# A helical minibinder against a DUF2203 family protein

The starting design was a 63-residue minibinder with two helices lying against a DUF2203 family protein from a Dehalococcoidia bacterium. All structures and binding outcomes here were predicted computationally, not measured.

Target sequence: MTSRQFTMDEAFSYLAWLEERFLIIDRTTNSLENVLLTMEGLKSKSRSNGYSAIDAKMKKAEEDEKRLRSDLEETIKAINDEQIIIRDIKLGLVDFPFLWGEREVFLCWKKGEHSIQFWHNTDEGFASRKRI

Starting binder: QSEFFYFFFDMALQLLRKFREKLREESDGDDDSDDGRDDDRRRLKRFARRLLYRFLYMFIRRQ

Computed backbone of the complex, before any changes:
């Protein structure tokens, strides 16, 4: 099944789990920023210092990058596997497919919101969301 | 997609290097003080953050 429709209770039950997923994404992205800076700095120094010391630091940074990238991919995949639509990863904004009667809409939630209070049509987004 | 992340990281390192070069060209005088280097690092980190979130946006849209 590639199309899932959530009930209100199901969508609500994901909010704490989503908060944790977006916290992991934020932390992992921040760590990747630092690793990128480390790798760029090491490449700029490769000709002025001993290669063996730089190679060891670069190998460590490459190992960290691979681990952090895998963590990030797994976290995003976990959300997608539940068929929750990520609209903005920095804001922690998601849409839950929802049937309102016979009408397909999205329940709209942003990280930090205590419950699901908004919806919008499938051709609309966050800026046009309406209170339930 | 692991392959998509690999290509992004190689590109990101190249863009970071070019951005650092641009910061050096735009610097008035030889500001190699601790404050100047810290400012350059903060600007580089902010740029890396923009690259990473732009990448994540493209990655999610391709899922």
């Amino acid at each position: 099944m590639t199309s899932r429709q959530f009930t209100m209770d199901e969508a609500f039950s994901y909010l704490a789990w989503l908060e944790e997923r977006f916290l992991i994404i934020d932390r992992t992205t921040n760590s990747l920023e630092n690793v990128l800076l480390t790798m760029e700095g090491l490449k700029s120094k490769s000709r002025s210092n001993g290669y063996s010391a730089i190679d060891a630091k670069m190998k460590k940074a490459e190992e960290d990058e691979k681990r952090l990238r895998s963590d990030l991919e797994e976290t995003i995949k976990a959300i997608n596997d539940e068929q929750i639509i990520i609209r903005d990863i920095k804001l922690g904004l998601v849409d839950f497919p929802f049937l309102w009667g016979e009408r397909e809409v999205f329940l709209c939630w942003k990280k930090g919101e205590h419950s699901i209070q908004f919806w919008h049509n499938t051709d609309e987004g966050f800026a046009s969301r309406k209170r339930i | 997609q692991s392959e998509f992340f690999y290509f992004f990281f190689d590109m990101a390192l190249q863009l970071l290097r070019k951005f650092r070069e641009k910061l050096r060209e735009e610097s008035d005088g030889d500001d190699d003080s601790d404050d100047g280097r810290d400012d350059d690092r903060r600007r580089l980190k902010r740029f890396a953050r923009r690259l990473l979130y732009r990448f994540l946006y493209m990655f999610i849209r391709r899922q």

The binder's first helix rested against target Leu36, Met39 and Glu40 and reached across to Glu65, Arg69 and Glu73. Its second ran from target Leu37 past Glu33 and Thr29 to Ile76, Ile86 and Ile89. Each candidate was built on the incumbent, the best design so far, and compared with it.

## 1. Y6R + Y57N

Binder Tyr6, in the first helix, lay against target Arg69, while Tyr57, in the second, had no lasting partner. Predicted binding improved, and this candidate became the incumbent.

Arg6 made no stable contact, but Asn57 met target Asp88 and hydrogen-bonded to the Ile89 backbone. Binder Tyr53 also gained a hydrogen bond to target Asp26. A small amide plausibly suited the accessible backbone, though neither swap was tested alone.

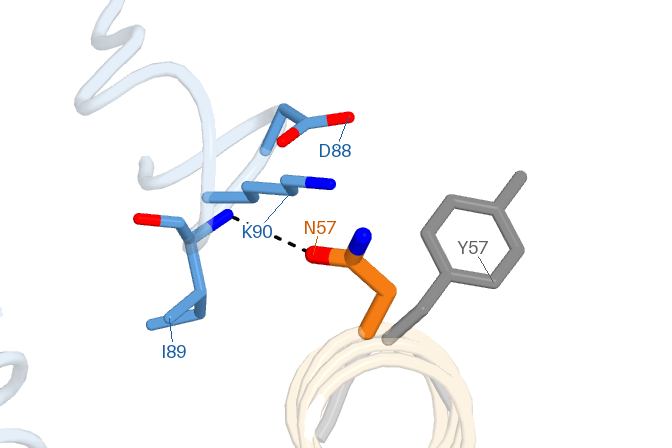
Y57N beside target Asp88, Ile89 and Lys90, with the old side chain gray, the new one orange and target residues blue. The close-ups each come from a single predicted structure, whose polar contacts are dashed; the text follows the consensus of the predictions, so the two can differ.

## 2. F9A + I60V

Binder Phe9 touched target Leu32, Leu36, Met39 and Glu65, and Ile60 sat against Ile76, Ile86, Arg87 and Ile89. Computed affinity was about unchanged, so the incumbent stayed.

Ala9 only grazed Glu65, while Val60 kept the target isoleucines and binder Arg61 formed a salt bridge with Asp88. The large ring at position 9 appeared dispensable.

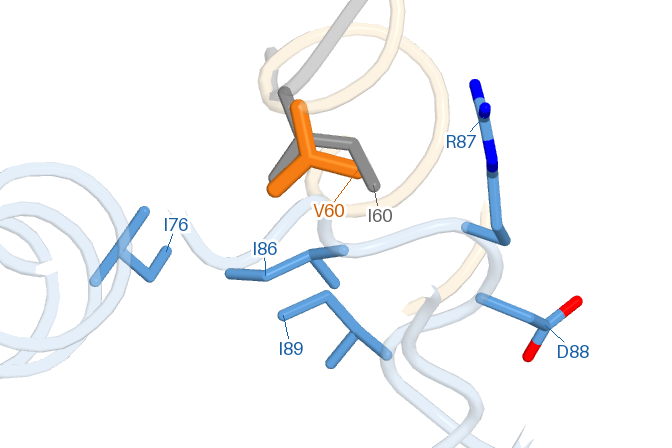
I60V with target Ile76, Ile86 and Ile89.

## 3. L13H + K45D

Binder Leu13 contacted target Leu36, Met39, Glu40 and Lys43. Lys45 lay along Leu37, hydrogen-bonded to Asn30 and formed a salt bridge with Glu33. The candidate was predicted to bind less tightly and was dropped.

His13 hydrogen-bonded to Glu65 but left Glu40 and Lys43. Asp45 put a negative charge near Glu33, and replacing attraction with repulsion probably contributed to the loss.

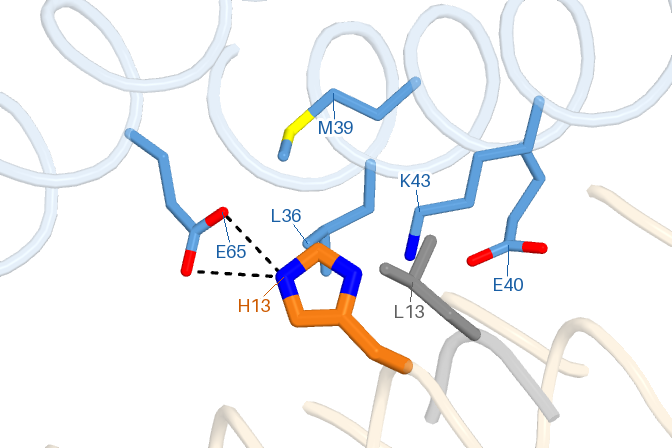
L13H among target Leu36, Met39, Glu40, Lys43 and Glu65.

## 4. Y53D + R61D

Binder Tyr53 hydrogen-bonded to target Asp26 and covered Thr29, Ile89 and Lys90, while Arg61 only brushed Arg87. Against the incumbent, the candidate lost on predicted affinity.

Asp53 formed a salt bridge with Lys90 but gave up the tyrosine's other partners, and Asp61 held nothing. One ion pair was probably a poor trade for the ring's surface and hydroxyl.

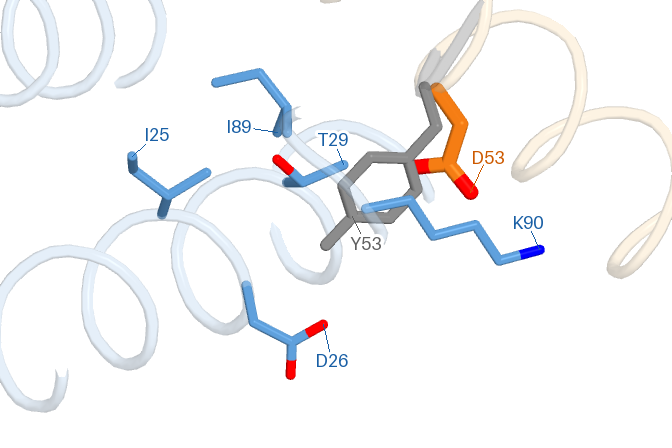
Y53D near target Asp26, Thr29, Ile89 and Lys90.

## 5. K45F + R61Y

Binder Lys45 engaged target Asn30, Glu33 and Leu37, and Arg61 lay at the edge of Arg87. The swaps greatly weakened predicted binding and were discarded.

Phe45 still touched Glu33 and Leu37, but could supply neither the salt bridge nor the hydrogen bond. Tyr61 found no partner. The missing polar bonds offered a likely explanation, although position 61 may have shared the cost.

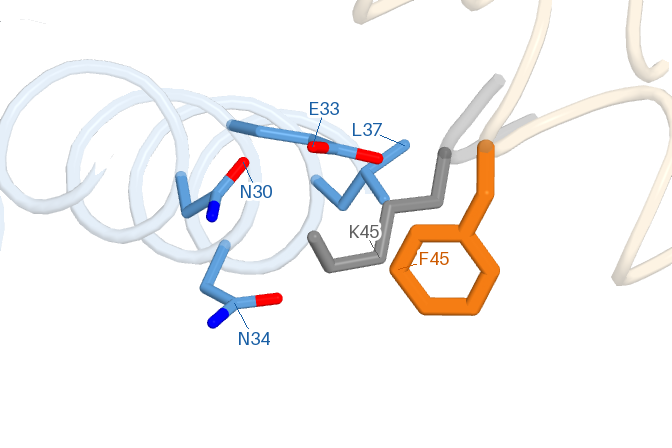
K45F with target Asn30, Glu33, Asn34 and Leu37.

## 6. F9K + R17Y

Binder Phe9 lay among target Leu32, Leu36, Met39 and Glu65, while Arg17 skimmed Glu40. In the model, the candidate behaved much like the incumbent, which remained.

Lys9 kept only Glu65, and Tyr17 leaned on Glu40 and Arg47. Either the ring at position 9 mattered little, or the new tyrosine offset its loss.

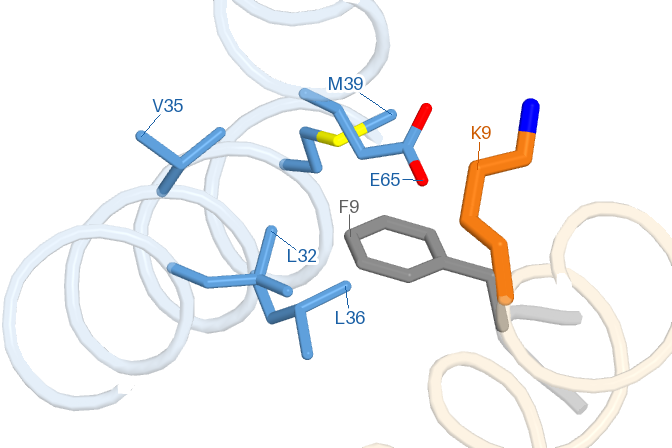
F9K near target Leu32, Leu36, Met39 and Glu65.

## 7. F9A + L56Y

Alanine again replaced binder Phe9 beside target Leu36 and Met39, this time with a swap at Leu56, which had contacted target Leu72 and Ile89. Predicted binding deteriorated, and the incumbent stayed.

The binder adopted a different placement, with neither new residue holding the target. Since F9A had been tolerated in candidate 2, suspicion fell on Tyr56, perhaps too bulky for the leucine's space.

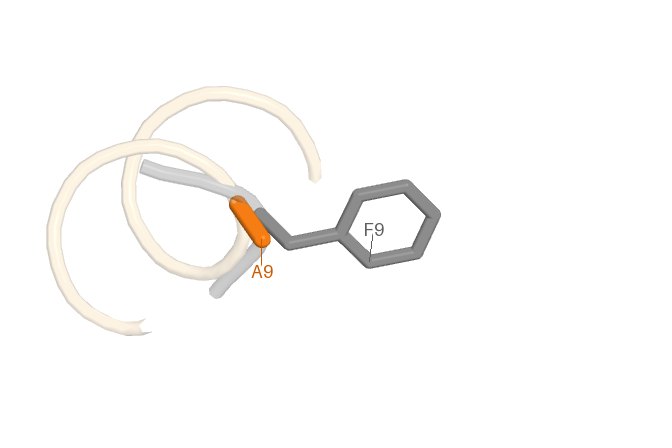
F9A, with the old binder overlaid on the new pose and no target residue close enough to draw.

## 8. F9V + R49H

Binder Phe9 spanned target Leu32, Leu36, Met39 and Glu65, and Arg49 formed salt bridges with Asp26 and Glu33. The computation gave a gain in affinity, making this the new incumbent.

Val9 touched only Glu65, while binder Phe5 picked up target Leu32 and Leu72. His49 hydrogen-bonded to both Glu33 and Lys90. A largely neutral histidine may fit between opposite charges better than arginine, which had sat near the like-charged Lys90 in the starting design. Still, the credit belonged to the pair.

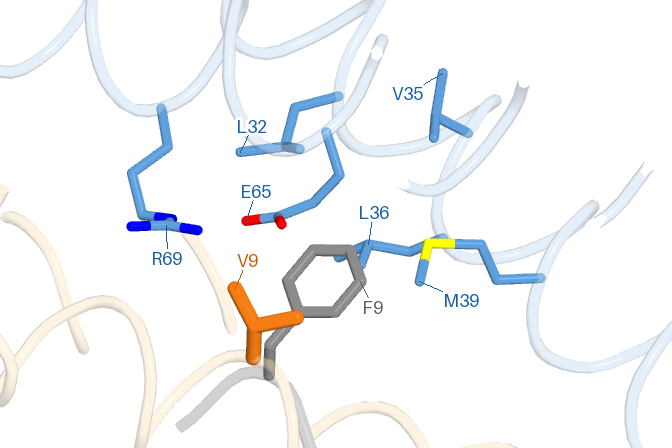
F9V near target Leu32, Leu36, Met39, Glu65 and Arg69.

## 9. R17S + K45R

Binder Arg17 rested on target Glu40, and Lys45 still bonded to Asn30 and Glu33. The resulting binder was expected to hold less tightly and was set aside.

Ser17 kept Glu40. Arg45 stayed on Leu37 but hydrogen-bonded to Asn34, abandoning Asn30 and Glu33. Keeping the positive charge had not preserved the salt bridge, suggesting that lysine's geometry mattered too.

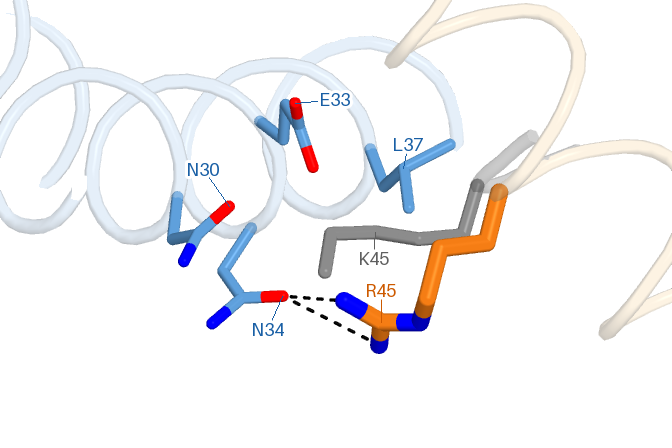
K45R with target Asn30, Glu33, Asn34 and Leu37.

## 10. R17S + R62S

The swap at binder Arg17, next to target Glu40, was now paired with one at Arg62, which had no regular partner. The candidate roughly tied on predicted affinity, leaving the incumbent in place.

Ser17 again touched Glu40, and Ser62 stayed free. This tolerance of R17S pointed to K45R as the cause of the previous loss.

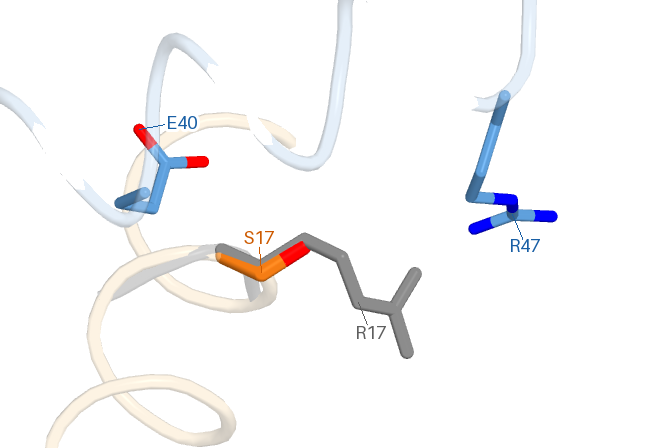
R17S beside target Glu40 and Arg47.

## 11. R41L + L44V

Binder Arg41 and Leu44, early in the second helix, both lay against target Leu37. The swaps weakened modelled binding and were not kept.

Val44 still reached Leu37, but Leu41 did not. Both side chains were shorter than before, so thinner cover over this hydrophobic residue was a plausible cause.

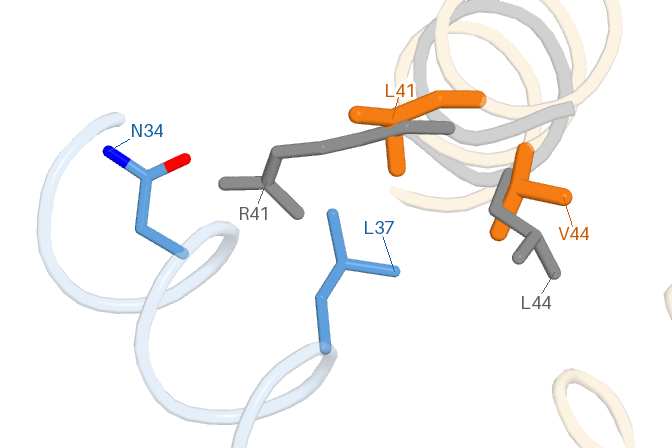
R41L and L44V near target Asn34 and Leu37.

## 12. F5M + I60A

Binder Phe5 contacted target Leu32, Arg69, Leu72 and Glu73, while Ile60 met Ile76, Ile86, Arg87 and Ile89. The candidate was a roughly equivalent binder in the prediction, and the incumbent stayed.

Met5 kept Arg69 and Glu73. Ala60 kept Ile86 and Ile89, and its backbone hydrogen-bonded to Asn80. Binder Leu52 and Leu56 gained contacts, which may have compensated for those lost.

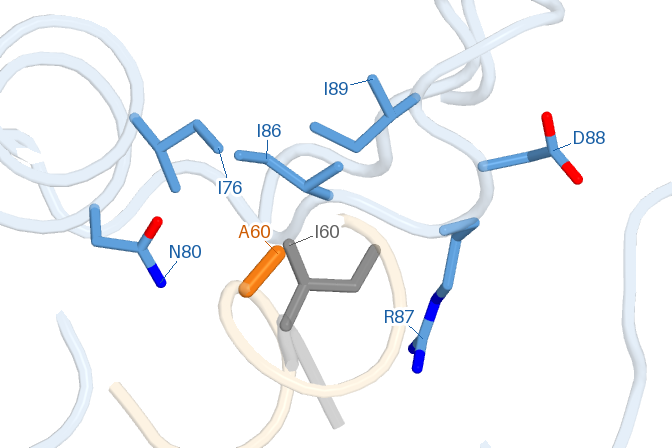
I60A with target Ile76, Asn80, Ile86 and Ile89.

## 13. L15Q + R46Q

Neither binder Leu15, in the first helix, nor Arg46, in the second, consistently touched the target. Predicted binding remained about the same, as did the incumbent's standing.

Neither glutamine found a partner, consistent with both positions lying outside the interface.

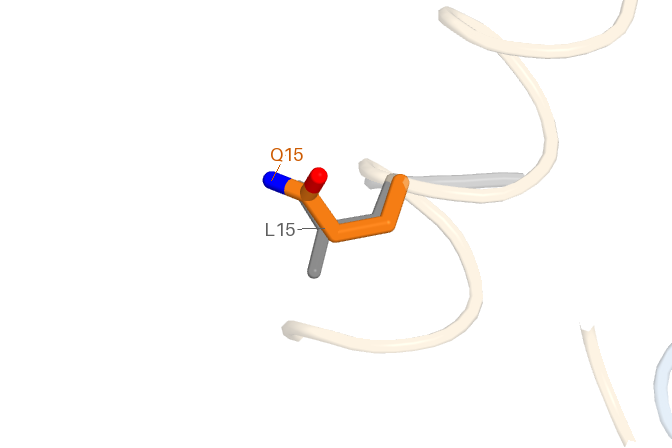
L15Q, with no target residue near enough to show.

## 14. F5Y + A48S

Binder Phe5 sat among target Leu32, Arg69, Leu72 and Glu73, and Ala48 lay against Glu33. Computed affinity fell sharply, and the candidate was dropped.

The binder moved, taking Tyr5 to target Asn80 and separating Leu13 from target Leu36. Ser48 hydrogen-bonded to Glu33. Each swap added a hydroxyl, which can be costly in a snug site, so either could have caused the displacement.

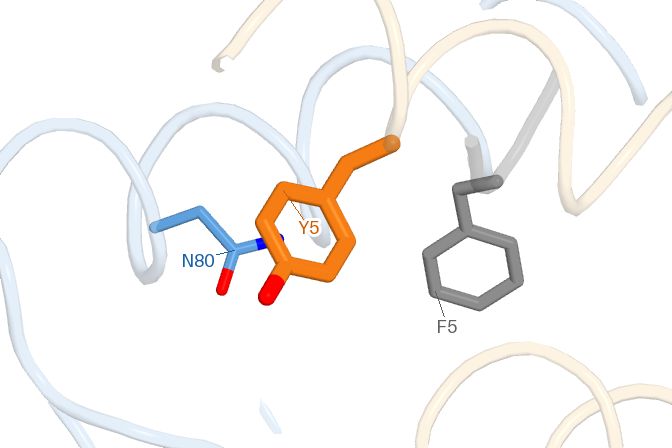
F5Y near target Asn80, with the old binder overlaid on the new pose.

## 15. R20L + L44N

Binder Arg20 formed a salt bridge with target Glu40, and Leu44 covered Leu37. The candidate was predicted to bind far less tightly and was discarded.

The binder slid out of position. Leu20 touched Leu37 and Glu40 without an ion pair, while Asn44 scarcely reached Leu37. Putting a nonpolar group by the acid and a polar one by the leucine probably mismatched both sites.

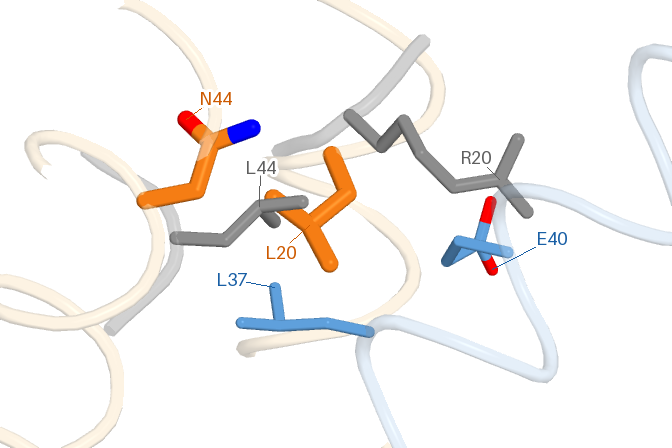
R20L and L44N near target Leu37 and Glu40, with the old binder overlaid on the new pose.

## 16. R6S + N57S

Binder Arg6 brushed target Arg69, while Asn57 touched Asp88 and bonded to the Ile89 backbone. The candidate about matched the incumbent in predicted affinity and did not replace it.

Ser6 hydrogen-bonded to Arg69, whereas Ser57 only grazed Ile89. Either one bond compensated for the other, or the asparagine's bond was less important than it had looked.

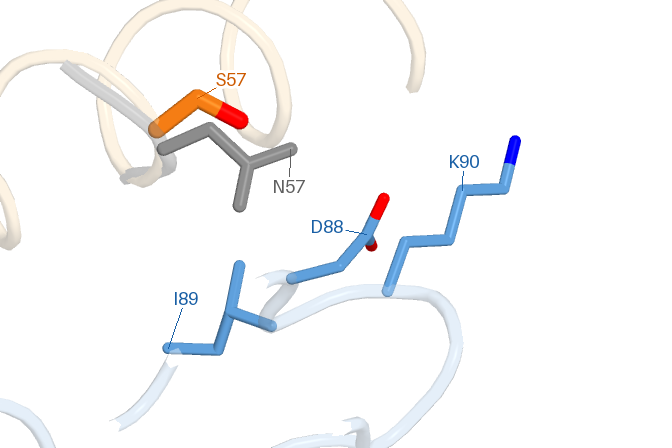
N57S beside target Asp88, Ile89 and Lys90.

## The best design and what the target favors

Candidate 8, carrying Y6R + F9V + R49H + Y57N, was best overall. It was predicted to bind better than the start, with a confidently modelled interface.

Final binder: QSEFFRFFVDMALQLLRKFREKLREESDGDDDSDDGRDDDRRRLKRFAHRLLYRFLNMFIRRQ

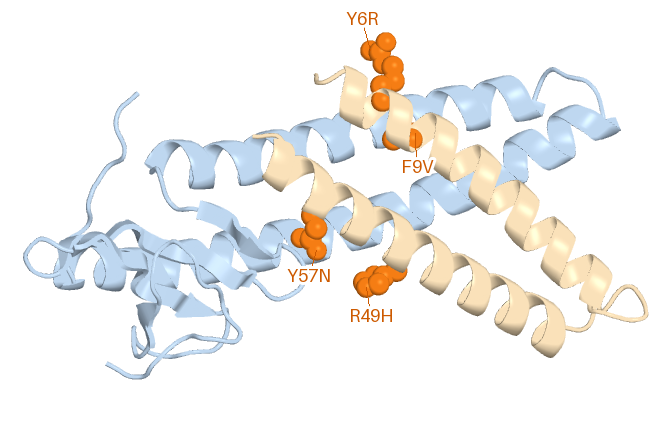
The final complex, with the target pale blue, the binder pale orange and side chains differing from the start as orange spheres.

The predictions favored a hydrophobic core with well-placed polar partners, though paired swaps made most single-position lessons inferences. Binder Leu13 and Leu16 covered target Leu36, Arg41 and Leu44 covered Leu37, and Leu52, Leu56, Phe59 and Ile60 extended the core toward Ile76, Ile86 and Ile89. The clearest polar preference was binder Lys45, bonding to target Asn30 and Glu33. The best design also had binder Arg20 opposite Glu40, His49 between Glu33 and Lys90, Tyr53 reaching Asp26, and Asn57 at the Ile89 backbone.

Binder positions 6, 9, 15, 17, 46 and 62 accepted changes, position 5 took phenylalanine or methionine, and position 60 tolerated smaller nonpolar residues. The predictions argued against replacing Lys45 or Tyr53, putting an acid beside target Glu33, losing the salt bridge to Glu40, shortening the side chains over Leu37, enlarging Leu56, or adding hydroxyls at positions 5 and 48 together.